Interviewer: A tryptophan sits on a helix of our target, a DUF721 domain-containing protein from Cyanophyceae, and a 93-residue minibinder is modelled against it.

The target sequence is: MTNQEEDPLKSKLEKNLQESQWLQKFKQLSQGLSQIKTEIPLTQLCKLEWVTATDSLIIHCPNREVRDGLCKLSSQIAQITIGAKSFIIRHPDYQDITIKP

The starting binder is: MSREEKYKKLQEKYIKVAEKKLNKKGSNFLKELIEVAKENITEDEEIFYFLTYITQYLSEKAKKDKKMKKIYKAFLKSAGIKVNGDEDFDLFN

How do the two meet?

Designer: The structures and binding effects here, however plausible, are computed predictions and not measurements. That tryptophan is the target's Trp22, which forms a hydrophobic patch with Phe26. The binder's third helix lies across the patch and reaches the target strand bearing Lys47 and Trp50. Its second and fourth helices help cover the patch, and its tail meets the target's Lys37 and Leu48. Each variant is compared with the template, meaning the best design so far.

Interviewer: What happens with binder Asp90 to Tyr?

Designer: Asp90, in the tail, makes a backbone hydrogen bond to target Lys37. The variant scores below the template, and no reliable placement emerges for it. Tyrosine could make the same backbone bond, so the cost may come from its bulk or the lost negative charge.

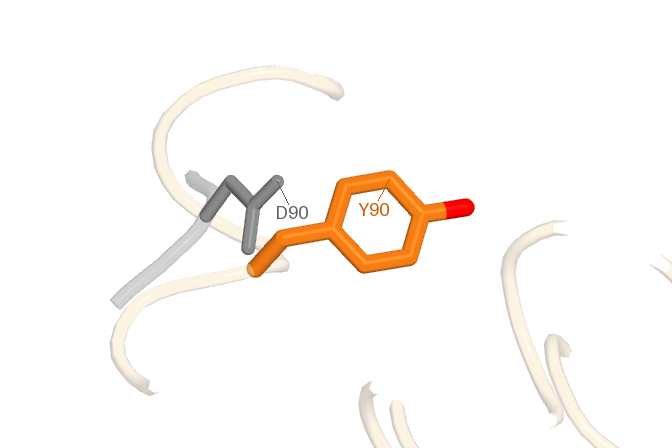
Binder Asp90 to Tyr, with the old side chain gray and the new one orange; target residues, blue in these close-ups, are too distant to appear here. Only one of the repeated predictions is pictured each time, with dashes for its possible hydrogen bonds; some don't hold up in repeat predictions, and the text doesn't count them.

Interviewer: And binder Phe75 to Asp?

Designer: Phe75, on the fourth helix, rests against target Phe26. This variant is far less likely to bind, by the model, and its position on the target is uncertain. Putting a small, charged group in place of a hydrophobic ring probably spoils the packing there, and may unsettle the binder's own fold.

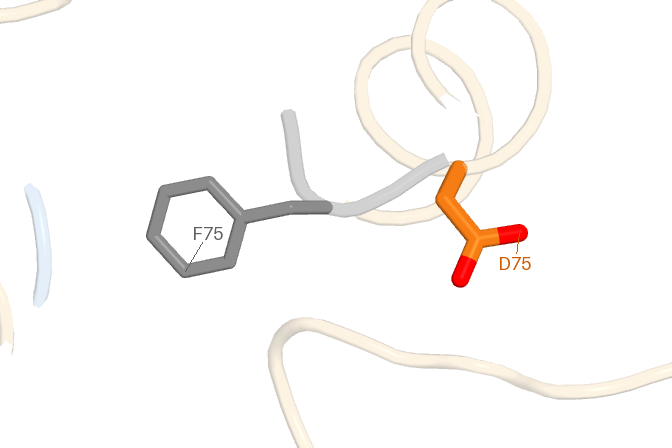
Binder Phe75 to Asp, with the old binder overlaid on the new pose and no target residue near enough to draw.

Interviewer: What about two substitutions in the binder's tail, Leu91 to Ser and Asn93 to Arg?

Designer: Leu91 touches target Ser30 and bonds to Lys37 through its backbone. Asn93 hydrogen-bonds to target Lys37 and the backbone of Thr43 and Cys46. The variant scores about level with the template, which stays. The binder sits differently, and neither new residue keeps a lasting contact. The other arrangement may compensate, though these contacts do not show how.

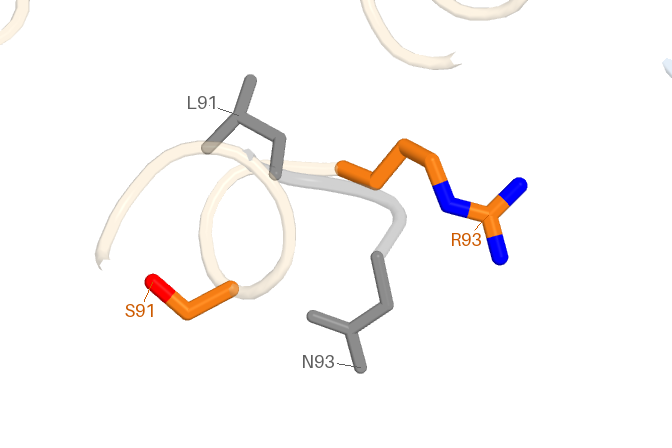
Binder Leu91 to Ser and Asn93 to Arg, with the old binder overlaid on the new pose and no target residue within drawing range.

Interviewer: Suppose binder Glu60 goes to Lys and Asn93 to Gln.

Designer: Glu60, on the third helix, forms a salt bridge with target Lys47, while Asn93 holds the tail's tip through its hydrogen bonds. The result is expected to be a much weaker binder, with no dependable pose. A lysine facing a lysine could repel, but either substitution might be responsible.

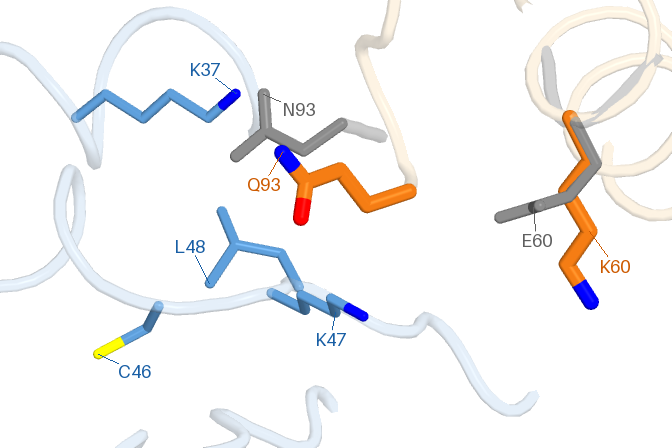
Binder Glu60 to Lys and Asn93 to Gln near target Lys37, Cys46, Lys47 and Leu48, with the old binder overlaid on the new pose.

Interviewer: Then what does binder Asn93 to Gln do alone?

Designer: It alters only the residue bonded to target Lys37, Thr43 and Cys46. The variant scores far below the template and cannot be placed with confidence. Glutamine keeps the amide but adds a carbon, perhaps too much reach for this spot. Arginine is longer still, but its variant also has Ser91 and sits another way.

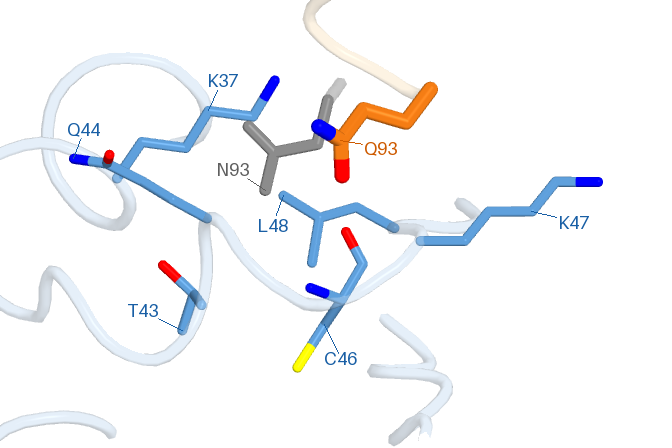
Binder Asn93 to Gln beside target Lys37, Thr43, Cys46 and their neighbours.

Interviewer: How about binder Phe75 to Val with Phe92 to Asp?

Designer: Phe75 covers target Phe26. Phe92 nestles against target Leu33 and Leu48 and pairs its backbone with that of Leu48. By the model, binding is far less likely, and no clear arrangement appears. Aspartate would be a poor partner for two leucines, although the smaller valine may contribute too.

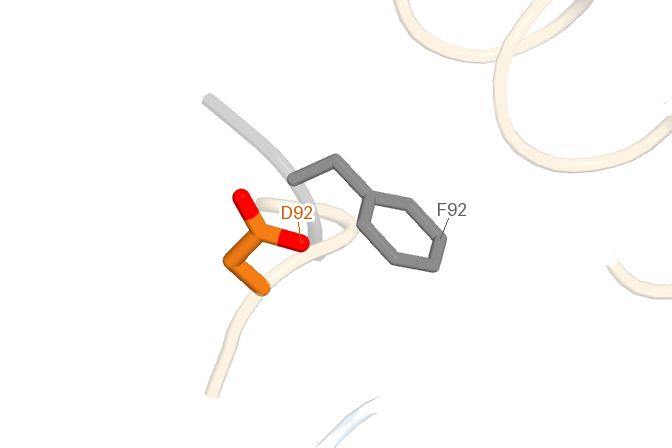
Binder Phe92 to Asp, with the old binder overlaid on the new pose and no target residue close enough to show.

Interviewer: And Phe48 to Ser with Leu51 to Val, on the binder's third helix?

Designer: Both original residues lie against target Trp22 and Phe26, and Phe48 also reaches the target's Lys25 and Thr52. A weaker binder is expected, and its pose is unresolved. Shrinking both side chains plausibly leaves the aromatic patch poorly covered, but their effects cannot be separated.

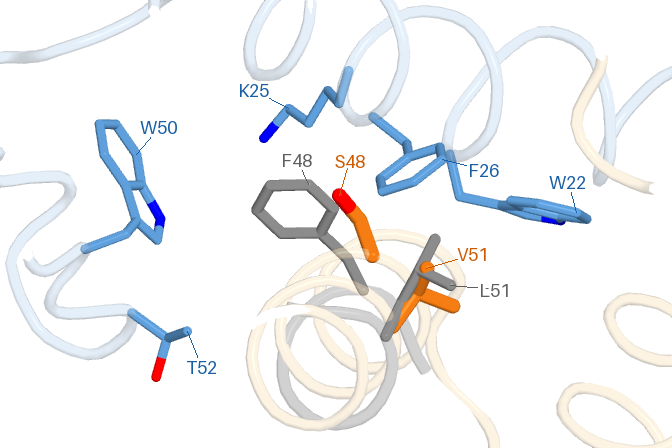
Binder Phe48 to Ser and Leu51 to Val with target Trp22, Lys25, Phe26, Trp50 and Thr52.

Interviewer: What comes of binder Ile34 to Glu with Phe75 to Leu?

Designer: Ile34, on the second helix, touches target Trp22, and Phe75 touches target Phe26. This variant scores above the template and replaces it, so both substitutions carry forward. Glu34 still lies against Trp22, presumably through its carbon stem, while Leu75 has no persistent target contact. Binder Glu45 gains a salt bridge to target Lys25, binder Phe48 reaches target Leu29, and binder Leu76 now meets Phe26. A hydrogen bond between the two chains' Thr52 residues is lost. The gain may come from this repacking, with leucine preserving a hydrophobic character that aspartate lacks, but neither substitution can be credited alone.

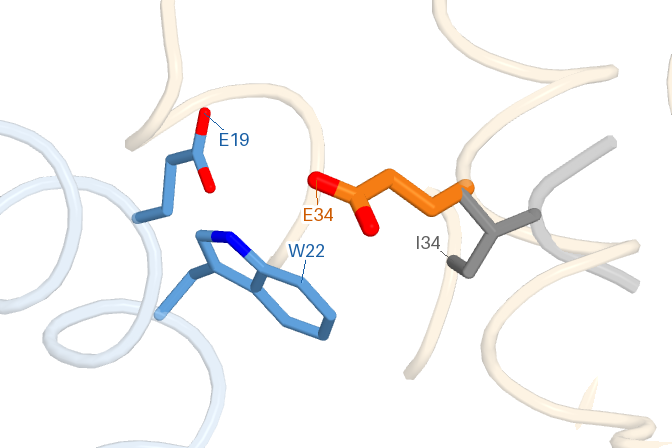
Binder Ile34 to Glu beside target Glu19 and Trp22.

Interviewer: From there, what about binder Asp44 to Asn and Asp90 to Ser?

Designer: Asp44, on the third helix, leans on target Trp22, and Asp90 has its backbone bond to target Lys37. The pair is expected to give a much weaker binder. Ser90 keeps that bond, but the binder shifts, Asn44 only grazes target Gln18 and Trp22, and binder Glu45 loses its bridge to Lys25. Removing negative charge near the target's lysines may be the cost.

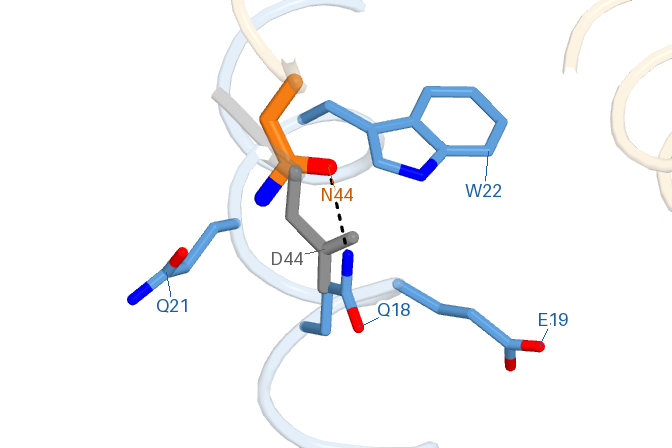
Binder Asp44 to Asn with target Gln18, Glu19, Gln21 and Trp22.

Interviewer: And if binder Asp44 to Asn comes with Asp88 to Asn?

Designer: Asp44 again starts against target Trp22, whereas Asp88, in a loop, has no regular partner on the target. This scores far below the template. The binder moves, Asn44 loses steady contact, and Asn88 just brushes target Trp50 and Thr52. Suspicion falls on the substitution shared with the previous variant, though neither isolates it.

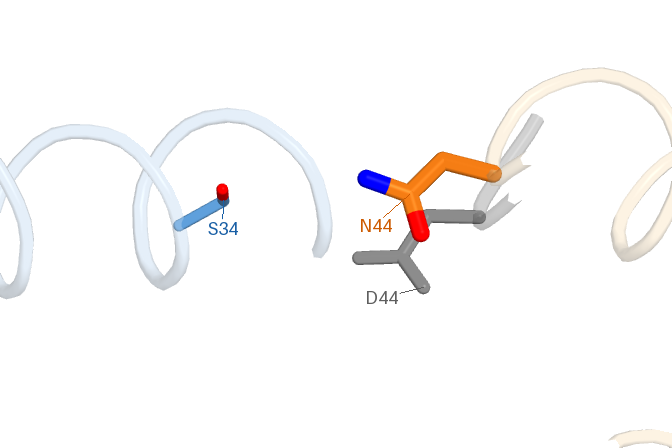
Binder Asp44 to Asn near target Ser34, with the old binder overlaid on the new pose.

Interviewer: What does binder Glu35 to Lys do?

Designer: Glu35 is on the second helix and makes no sustained contact with the target. The variant is far more likely to bind, by the model, and becomes the template. Lys35 makes no sustained contact either, but the pose shifts and the binder's first helix joins in. Its Arg3 forms a salt bridge with target Asp55 and a hydrogen bond to the backbone of target Thr52, against which its Tyr7 also settles. Binder Asp44 and Phe48 leave Trp22, and Glu45 loses its bridge to target Lys25. The effect seems indirect, perhaps through altered charge interactions among the binder's helices.

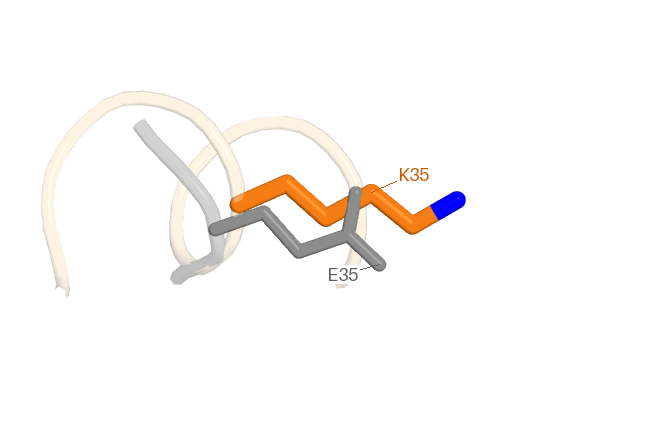
Binder Glu35 to Lys, with the old binder overlaid on the new pose and no target residue near enough to appear.

Interviewer: How does binder Ala79 to Tyr with Asn93 to Gln fare?

Designer: Ala79, on the fourth helix, sits against target Phe26, and Asn93 retains its bonds to target Lys37, Thr43 and Cys46. The variant scores far below the new template and has no trustworthy pose. Tyrosine may crowd Phe26, but glutamine alone is already costly in the starting design, so it could account for this.

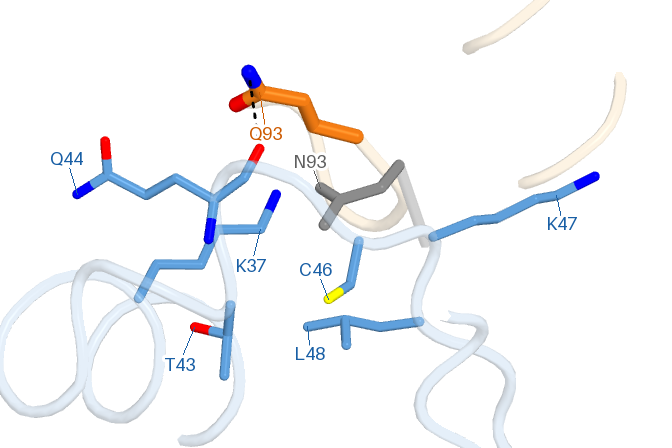
Binder Asn93 to Gln among target residues including Lys37, Thr43 and Cys46.

Interviewer: Take binder Gln56 to Ile with Glu60 to Asp.

Designer: Gln56 lies along target Glu49 and Trp50 and hydrogen-bonds to the Trp50 backbone, while Glu60 pairs with target Lys47. Binding becomes much less likely, by the model. The binder shifts, neither new residue holds a contact, and binder Tyr49 loses its hold on target Trp50, Asp55 and Gly83. Isoleucine's side chain cannot hydrogen-bond, and aspartate may be too short for the bridge, so either could loosen the grip on this strand.

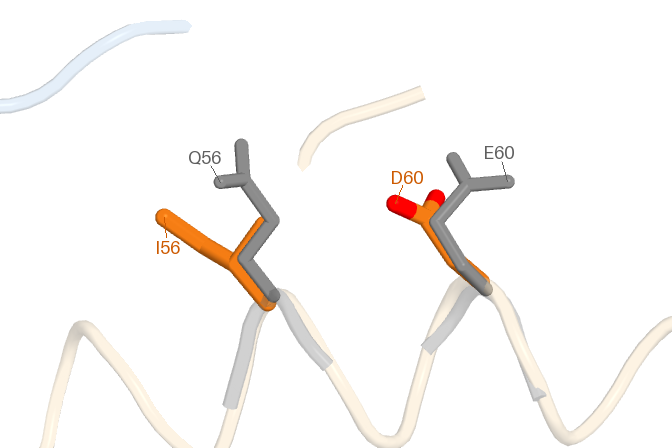
Binder Gln56 to Ile and Glu60 to Asp, with the old binder overlaid on the new pose and no target residue in drawing range.

Interviewer: What of binder Thr52 to Leu and Tyr57 to Lys?

Designer: Both are on the third helix, where Thr52 touches target Leu29 and Trp50, and Tyr57 has no stable target contact. The variant is expected to be a far weaker binder. Leu52 keeps those partners and adds target Phe26. In the shifted pose, binder Leu30, Asp44 and Phe48 gain contacts with target Lys27, Trp22 and Phe26 respectively, but Arg3 and Tyr7 lose theirs around target Thr52 and Asp55. The added packing apparently does not repay that loss, and either substitution could drive the shift.

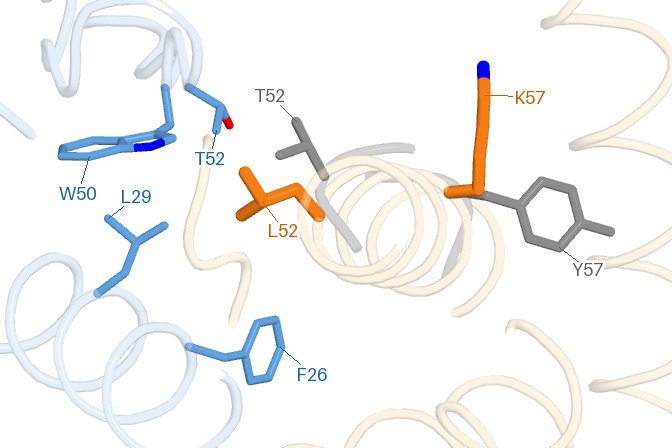
Binder Thr52 to Leu and Tyr57 to Lys with target Phe26, Leu29, Trp50 and Thr52, the old binder overlaid on the new pose.

Interviewer: And binder Asp44 to Ser with Ile47 to Leu?

Designer: In this template both rest on target Lys25, and Ile47 also meets Trp22. The combination scores far below the template. Ser44 only skims target Gln21, and Leu47 keeps Trp22 but not Lys25. Binder Leu30 also comes away from target Phe26, and binder Ile41 from Trp22. Lost charge or altered branching may disturb the fit around the aromatic patch.

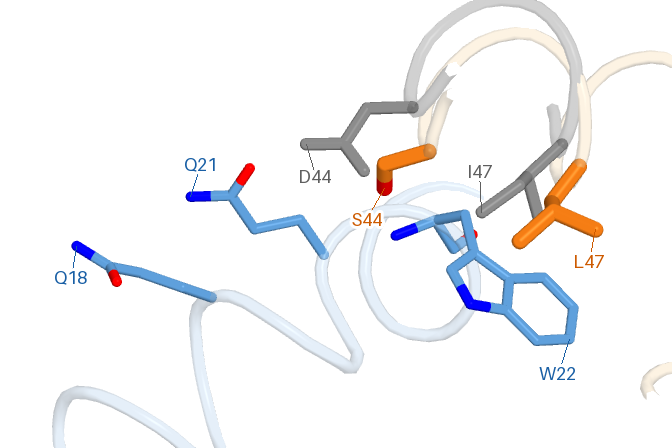
Binder Asp44 to Ser and Ile47 to Leu near target Gln18, Gln21 and Trp22.

Interviewer: What happens with binder Glu60 to Asp and Ala79 to Leu?

Designer: Glu60 bridges to target Lys47, and Ala79 adjoins target Phe26. By the model, this variant is far less likely to bind, and it finds no convincing placement. A shortened acid and crowding at Phe26 are both reasonable explanations, but neither substitution appears alone.

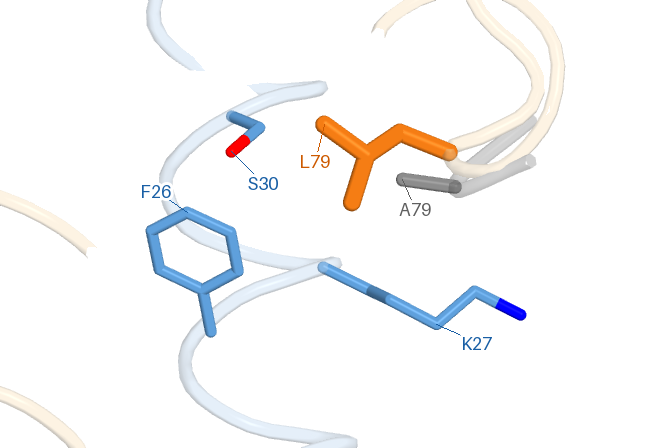
Binder Ala79 to Leu near target Phe26, Lys27 and Ser30, with the old binder overlaid on the new pose.

Interviewer: Which design comes out best overall?

Designer: The one carrying Ile34 to Glu, Glu35 to Lys and Phe75 to Leu. It is expected to be a far stronger binder than the start, and its interface is predicted with confidence.

Its sequence is: MSREEKYKKLQEKYIKVAEKKLNKKGSNFLKELEKVAKENITEDEEIFYFLTYITQYLSEKAKKDKKMKKIYKALLKSAGIKVNGDEDFDLFN

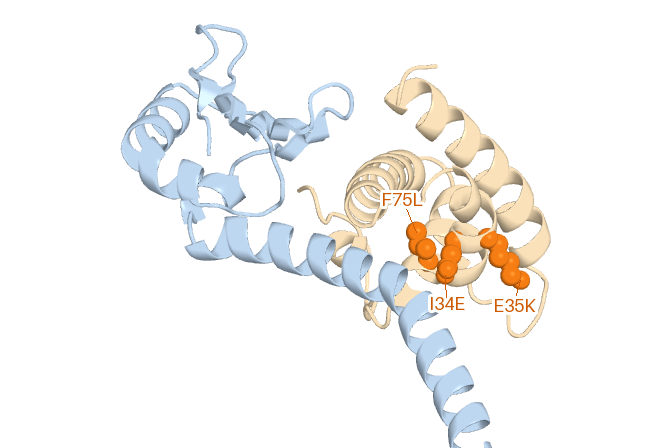
The whole final complex, with the target pale blue, the binder pale orange and the side chains that differ from the start as orange spheres.

Interviewer: So what does this target want from a binder?

Designer: The predictions favor hydrophobic cover for the target's Trp22, Phe26 and Leu29, supplied by binder residues including Leu30, Ile47, Phe48, Leu51, Leu75, Leu76 and a small Ala79. Along the target's strands they favor polar partners with enough reach: binder Gln56 for the Trp50 backbone, Glu60 for Lys47 and Arg3 for Asp55. In this pose, the binder's tail offers an aromatic Phe92 to target Leu33 and Leu48, and a short amide, Asn93, to target Lys37 and the nearby backbone. Lysine is favored at binder position 35, despite having no steady contact of its own.

They argue most directly against aspartate at binder position 75, glutamine at 93 and, less sharply, tyrosine at 90. Paired substitutions also suggest caution about replacing the binder's Asp44, shortening Glu60, shrinking Phe48 and Leu51, or enlarging Thr52 or Ala79.